# Mutating a minibinder against UPF0102 protein DHW14_08220

Target, UPF0102 protein DHW14_08220 from Bacillota: MVRAGKGGAGPGCARRGGRRDRPRGRAAGLGRVGEEAAARYLVGVGYRVIERNYRCRAGEIDLIALDGEVLCFIEVKARRTGAYGGGLEAVEGRKRARLRRAASWYLGRFGDRLPPCRCDVAEVWLDPEGRPERVTLVRNAF

Starting binder: NWAVELLKKYVKESGGDHEKAVRKAIREIAKRISDDDSVADLFGQLLKAQNDPEFMKKFIEEVLSQ

A model of the two together, with the target as the first chain:
Amino acid sequence: MVRAGKGGAGPGCARRGGRRDRPRGRAAGLGRVGEEAAARYLVGVGYRVIERNYRCRAGEIDLIALDGEVLCFIEVKARRTGAYGGGLEAVEGRKRARLRRAASWYLGRFGDRLPPCRCDVAEVWLDPEGRPERVTLVRNAF
Amino acid sequence: NWAVELLKKYVKESGGDHEKAVRKAIREIAKRISDDDSVADLFGQLLKAQNDPEFMKKFIEEVLSQ
């Protein structure tokens, strides 16, 4: 059984960095609004959120949560309704590689007792005012 | 890619128990933090395979063909 743990990442993984660059290679899509909507949705459907904005030298993860006994590494995609959204695939690829590396770093804390785990995607659709309209959760997305 | 070779080794050692081989590979790769994108991709595929039996089958076949 997986214990719900608090962040035990090495130095520099417990907080967000400084000023955010544009979405190219930076976490959280459209920022805190999207992450908060995803976190609230996850709690509402029974997940227990353990960490937000986990960062380590190897990468970063938007949300870490338990779905029962399954440890989930969650990428948050935030999108604005009506926005023209071309050209995002390369940014998503690098973000996912960073998430996978950070997941491997996070899992090191369990030694030989690795929990069942997976990677999920939470898509948050924002209206033109930046307010969440809905969240779509894709389990085992990548 | 050292991670692919490690997975191949575990598949052979497990006598075809792919779930056991994949679980071992996940443990060993997680212990050896890497900034190699191909290793990170394989790690993600290992996690996905644990949760998808049809993906597991195709994934192992692909790996063994490399």

Every structure and effect on binding described here comes from computation rather than experiment.

## Variant 1

Q: How does the starting binder respond to R to N at position 27 (helix 2) and D to E at position 37 (helix 3)?

A: Predicted affinity is lower, so the starting binder remains the parent. R27 rests against target D112 and L114, but the shorter N27 reaches only L114. E37 keeps its charge yet trades a salt bridge with target R101 for contact with A97. Either mutation could be responsible.

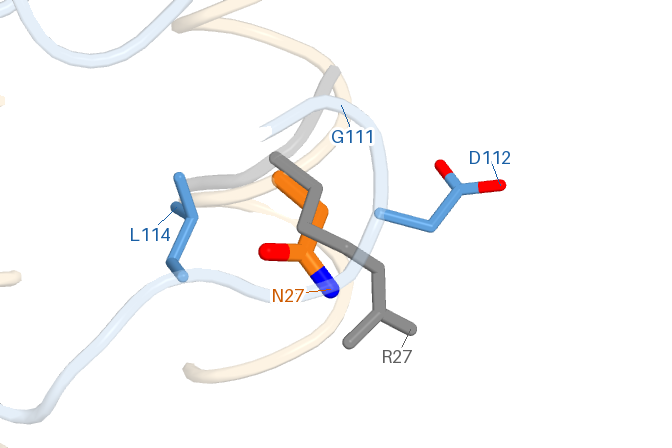
R to N at position 27 near target G111, D112 and L114, with the old side chain gray, the new one orange and target residues blue. In every panel, a dashed line is a polar contact in that particular model; the text counts only contacts that most of the models share.

## Variant 2

Q: What does I to Y at position 33, in the loop after helix 2, do?

A: It is expected to enhance affinity, and this variant becomes the parent. I33 touches only target S104, whereas Y33 lies against A58, R101, S104 and W105. Binder A30 also gains contact with target L107. The larger ring probably covers surface that isoleucine cannot reach.

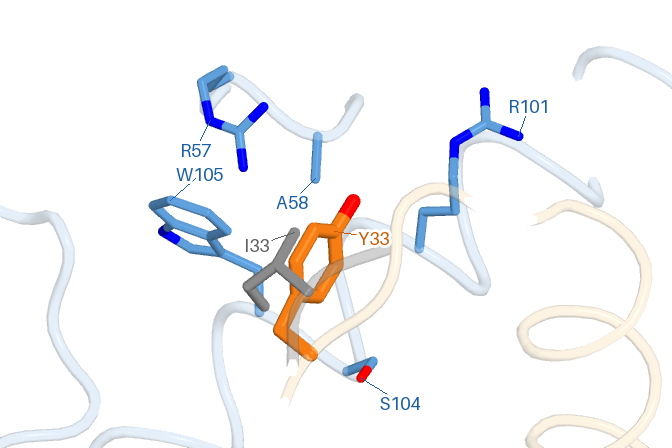
I to Y at position 33 beside target A58, R101, S104 and W105.

## Variant 3

Q: What follows from D to Y at position 37?

A: Binding is predicted to weaken greatly. Y37 replaces the salt bridge to target R101 with a hydrogen bond and packing, and also touches A97. Meanwhile R101 pairs with binder D35 and loses contact with binder Y33, suggesting that the bulky ring disturbs the arrangement around this arginine.

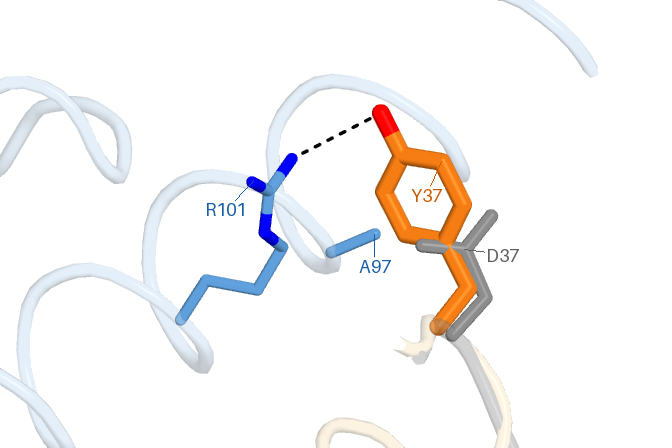
D to Y at position 37 beside target A97 and R101.

## Variant 4

Q: What happens with K to R at position 31 (helix 2), D to P at position 37 and F to Y at position 43 (helix 3)?

A: The predicted effect is strongly negative, and no reliable binding arrangement emerges. In the parent, K31 and D37 pair with target D112 and R101, while F43 lies on A103, S104 and L107. Proline may distort helix 3, or the added hydroxyl may suit its surroundings poorly.

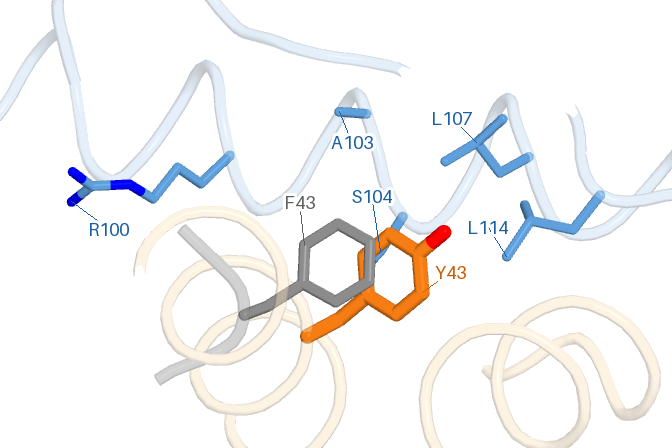
F to Y at position 43 near target A103, S104 and L107.

## Variant 5

Q: How do I to T at position 29 (helix 2), F to R at position 43 and Q to L at position 50 (helix 3) fare?

A: Predicted affinity is far lower, and the binder's placement becomes uncertain. The parent's I29 and Q50 only graze target S104 and C117, respectively. Putting a charge where F43 meets target L107 is a plausible cause, though untested alone.

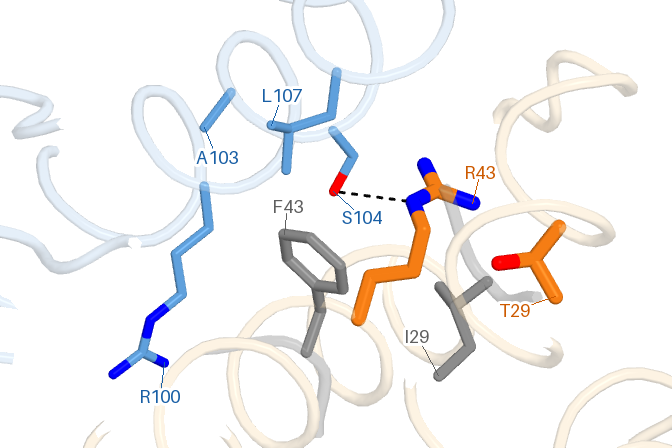
F to R at position 43 and I to T at position 29 near target A103, S104 and L107.

## Variant 6

Q: What comes of R to E at position 27, A to G at position 30 (helix 2) and D to V at position 35 (loop)?

A: The combination is predicted to be highly deleterious, leaving no dependable model of the complex. E27 could repel target D112, which R27 touches. G30 lacks the methyl group that meets target L107, and V35 cannot reproduce the salt bridge to target R57. Their individual costs are unknown.

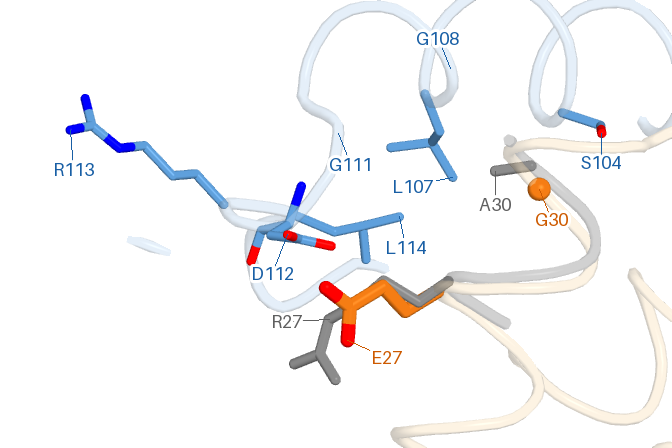
A to G at position 30 and R to E at position 27, overlaid on the parent's pose near target L107, D112 and L114.

## Variant 7

Q: What is the effect of D to E at position 41 and L to I at position 47, both in helix 3?

A: The pair is predicted to strengthen binding, and both mutations enter the parent. L47 only brushes target C117, C119 and N140, while I47 settles against the strand residues C117, R118 and C119. E41 gives up D41's salt bridge and hardly reaches target R100. A closer fit of branched isoleucine may explain the gain, but neither mutation is isolated.

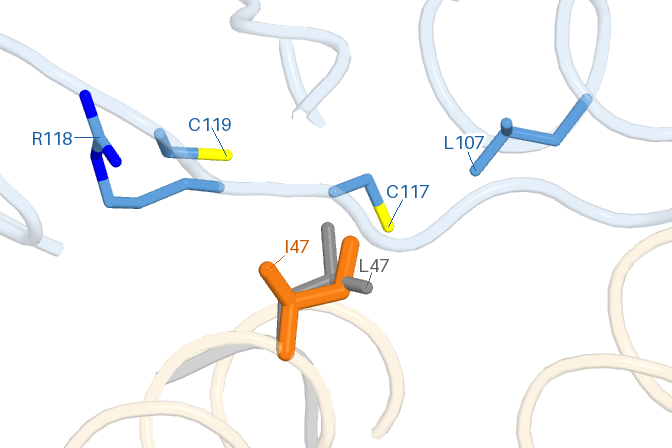
L to I at position 47 beside target C117, R118 and C119.

## Variant 8

Q: What results from D to E at position 37 with K to Y at position 48 (helix 3)?

A: The pair is predicted to be neutral, and the parent stays. E37 loses the salt bridge to target R101 and finds no lasting partner. K48 hydrogen-bonds with target N140 and touches F142, whereas Y48 packs against both without those bonds.

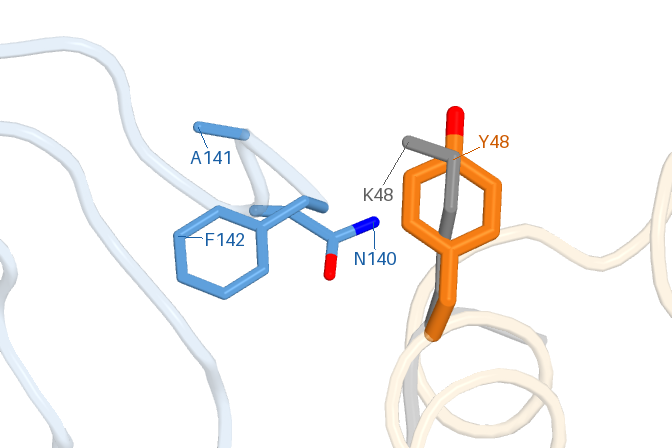
K to Y at position 48 beside target N140 and F142.

## Variant 9

Q: What does K to Y at position 48 do alone?

A: Predicted affinity is essentially unchanged, so the parent is kept. Ring packing on target N140 and F142 apparently offsets the lost hydrogen bonds. Comparison with variant 8 implies that E37 costs little here, which casts suspicion on N27 in variant 1, although that had a different parent.

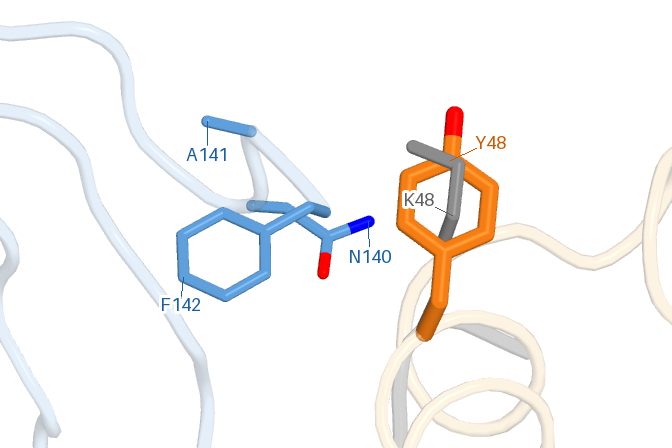
K to Y at position 48 near target N140, A141 and F142.

## Variant 10

Q: How do A to S at position 30 and K to Y at position 31 affect the binder?

A: They are expected to reduce affinity. S30 still touches target L107, but brings a polar hydroxyl to a nonpolar side chain. Y31 keeps neither K31's contact with target G111 nor its salt bridge to D112. The two effects cannot be separated here.

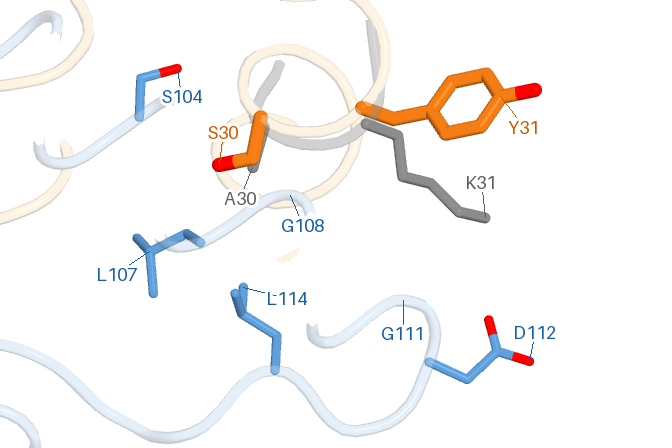
A to S at position 30 and K to Y at position 31 near target L107, G111 and D112.

## Variant 11

Q: What happens with I to M at position 26 (helix 2), K to Y at position 48 and D to T at position 52 (the loop after helix 3)?

A: The predicted effect is positive, and all three mutations are carried forward. M26, like I26, rests on target L114, and Y48 again packs against N140 and F142. T52 hydrogen-bonds to target N140, which D52 only skims.

Binder N51 exchanges packing on N140 for a backbone hydrogen bond, A40 gains target R101, and F43 loses target A103. Since Y48 alone is neutral, M26, T52 or the combination probably supplies the benefit.

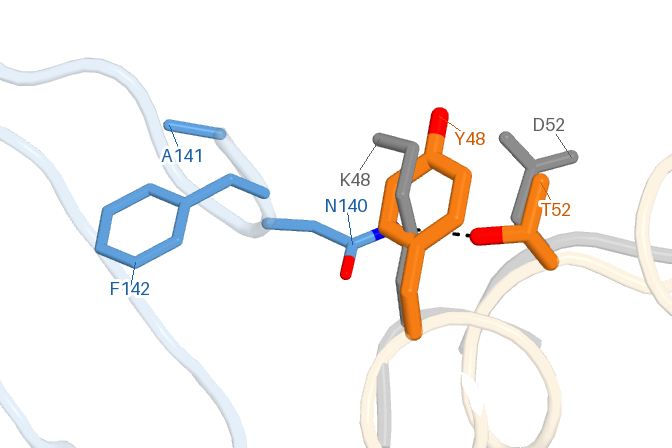
K to Y at position 48 and D to T at position 52 beside target N140 and F142.

## Variant 12

Q: What follows from A to R at position 40 and E to F at position 41, both in helix 3?

A: Predicted affinity falls sharply, and the binder docks differently. In the parent, A40 sits against target R101 and E41 is at the edge of R100. Now R40 touches target P116 and hydrogen-bonds with C117 and N140, while F41 meets P115 and P116. A bulky positive residue facing R101 may disfavor the original arrangement.

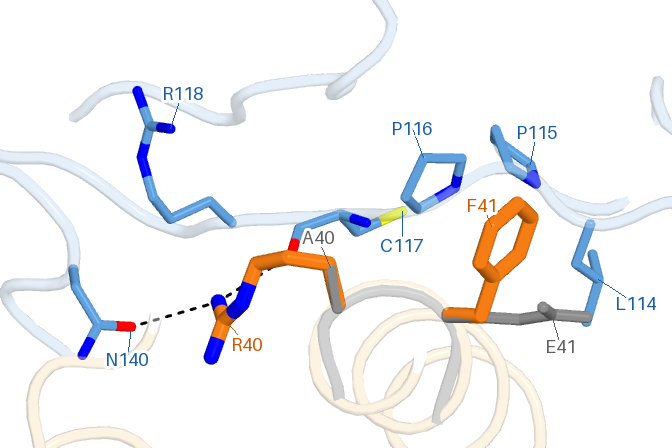
A to R at position 40 and E to F at position 41 near target P115, P116, C117 and N140, with the parent overlaid on the variant's pose.

## Variant 13

Q: How do M to Q at position 26, Y to F at position 33 and N to I at position 51 (helix 3) fare?

A: They are expected to reduce affinity greatly, and no trustworthy pose is found. Q26 is more polar than the methionine on target L114, and F33 drops the hydroxyl from the ring beside target W105. Isoleucine's side chain cannot replace N51's hydrogen bond to the backbone of target C117. Any of these might matter.

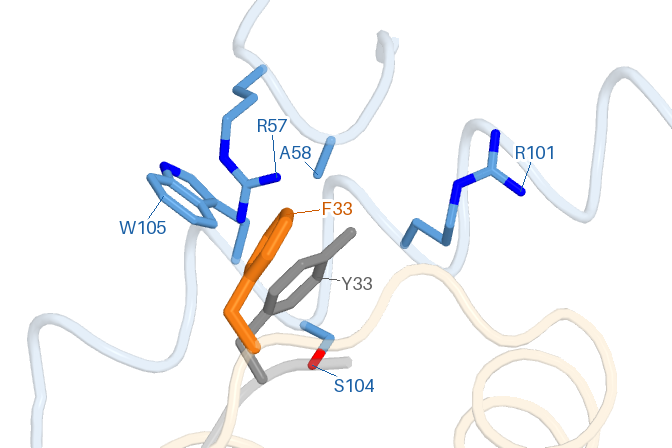
Y to F at position 33, overlaid on the parent's pose near target A58, R101, S104 and W105.

## Variant 14

Q: What does K to H at position 31 do?

A: The predicted effect is negligible, and the parent stays. H31 makes no persistent target contact, so K31's interactions with target G111 and D112 appear dispensable. The decline in variant 10 therefore more likely reflects S30 or something particular to tyrosine.

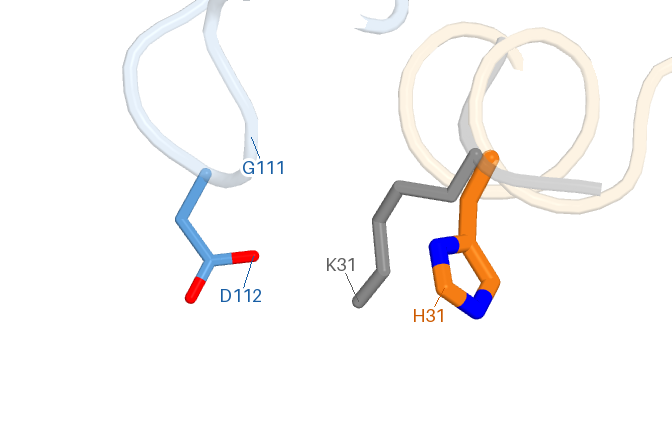
K to H at position 31 near target G111 and D112.

## Variant 15

Q: What comes of A to D at position 40 with F to Y at position 43?

A: Binding is predicted to weaken substantially. D40 still touches target R101, without forming a salt bridge, and Y43 still lies on target S104 and L107. Binder D35 loses its pairing with target R57. These contacts hardly explain so large a drop, though burying new polar groups could.

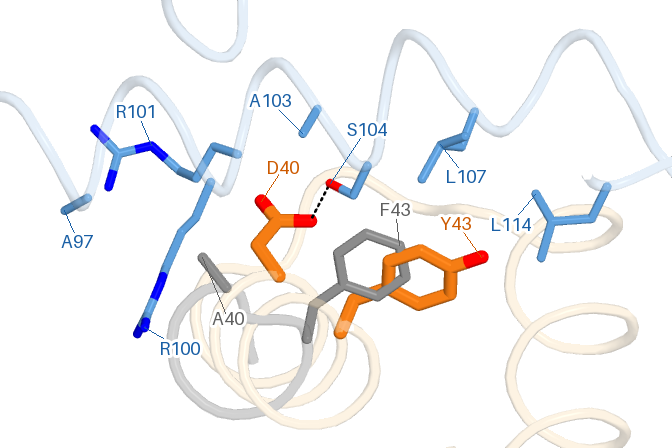
F to Y at position 43 and A to D at position 40 near target R101, S104 and L107.

## Variant 16

Q: What results from Y to R at position 33, D to E at position 35 and Y to K at position 48?

A: The set is predicted to be neutral and is not adopted. Of Y33's partners, R33 keeps only target W105, but both R33 and binder S34 gain backbone hydrogen bonds to it. E35 retains the salt bridge to target R57 and adds packing on R57 and W105. K48 touches target F142 and restores a hydrogen bond to N140, while K31 loses target G111. The new interactions around W105 may compensate for the missing ring.

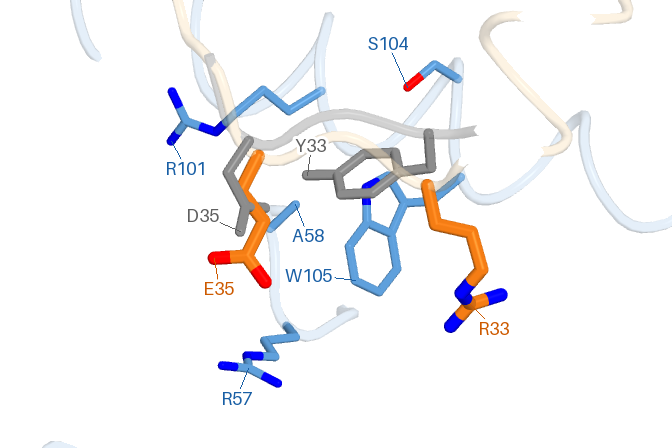
Y to R at position 33 and D to E at position 35 near target R57 and W105.

## Variant 17

Q: What is the effect of M to N at position 26, I to H at position 47 and Y to Q at position 48?

A: Predicted affinity is much lower, and the binder has no well-defined placement. Polar side chains replace those packed against target L114, the C117 to C119 strand, and N140 and F142. Position 48 tolerates lysine, so N26 and H47 are the likelier causes, though neither is tested alone.

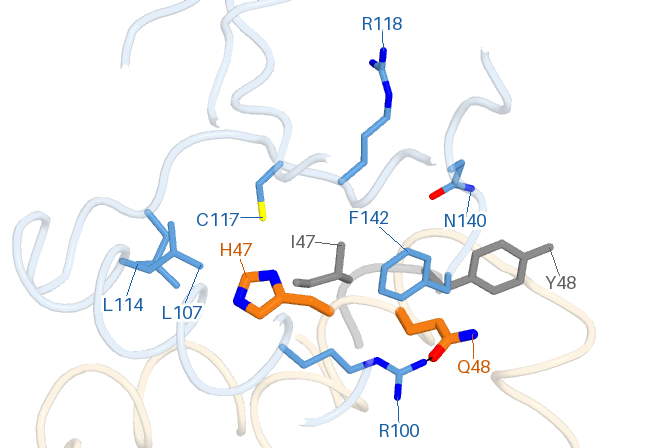
I to H at position 47 and Y to Q at position 48 near target C117, R118, N140 and F142.

## What the target wants from a binder

Variant 11 is the best design overall, with a confidently modelled interface and predicted affinity far above the start. It carries M26, Y33, E41, I47, Y48 and T52.

Final binder: NWAVELLKKYVKESGGDHEKAVRKAMREIAKRYSDDDSVAELFGQLIYAQNTPEFMKKFIEEVLSQ

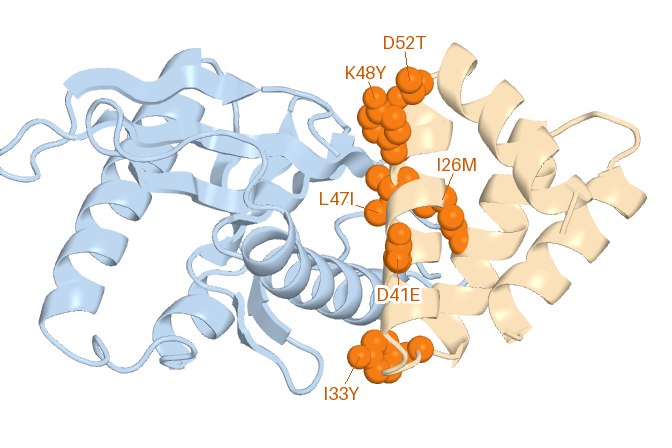
The final complex, with the target pale blue, the binder pale orange and side chains that differ from the start as orange spheres.

The predictions favor nonpolar binder side chains at the main packing sites: M26 on target L114, A30 and F43 on L107, a small A40 against R101, and I47 on the C117 to C119 strand. Binder position 33 favors a large residue reaching target W105. Tyrosine is the only mutation predicted to help on its own, although arginine is tolerated alongside E35 and K48.

Among polar contacts, the predictions favor keeping binder R27 beside target D112, an acid at position 35 for target R57, and N51 and T52 for hydrogen bonds to target C117 and N140. Binder position 48 accepts lysine or tyrosine, and the salt bridges from positions 31, 37 and 41 appear expendable.

The predictions argue against tyrosine at binder position 37, charge at position 40, and more polar side chains at positions 26, 30, 43 and 47. Only the first of these is tested alone, so the rest are inferences from combined mutations.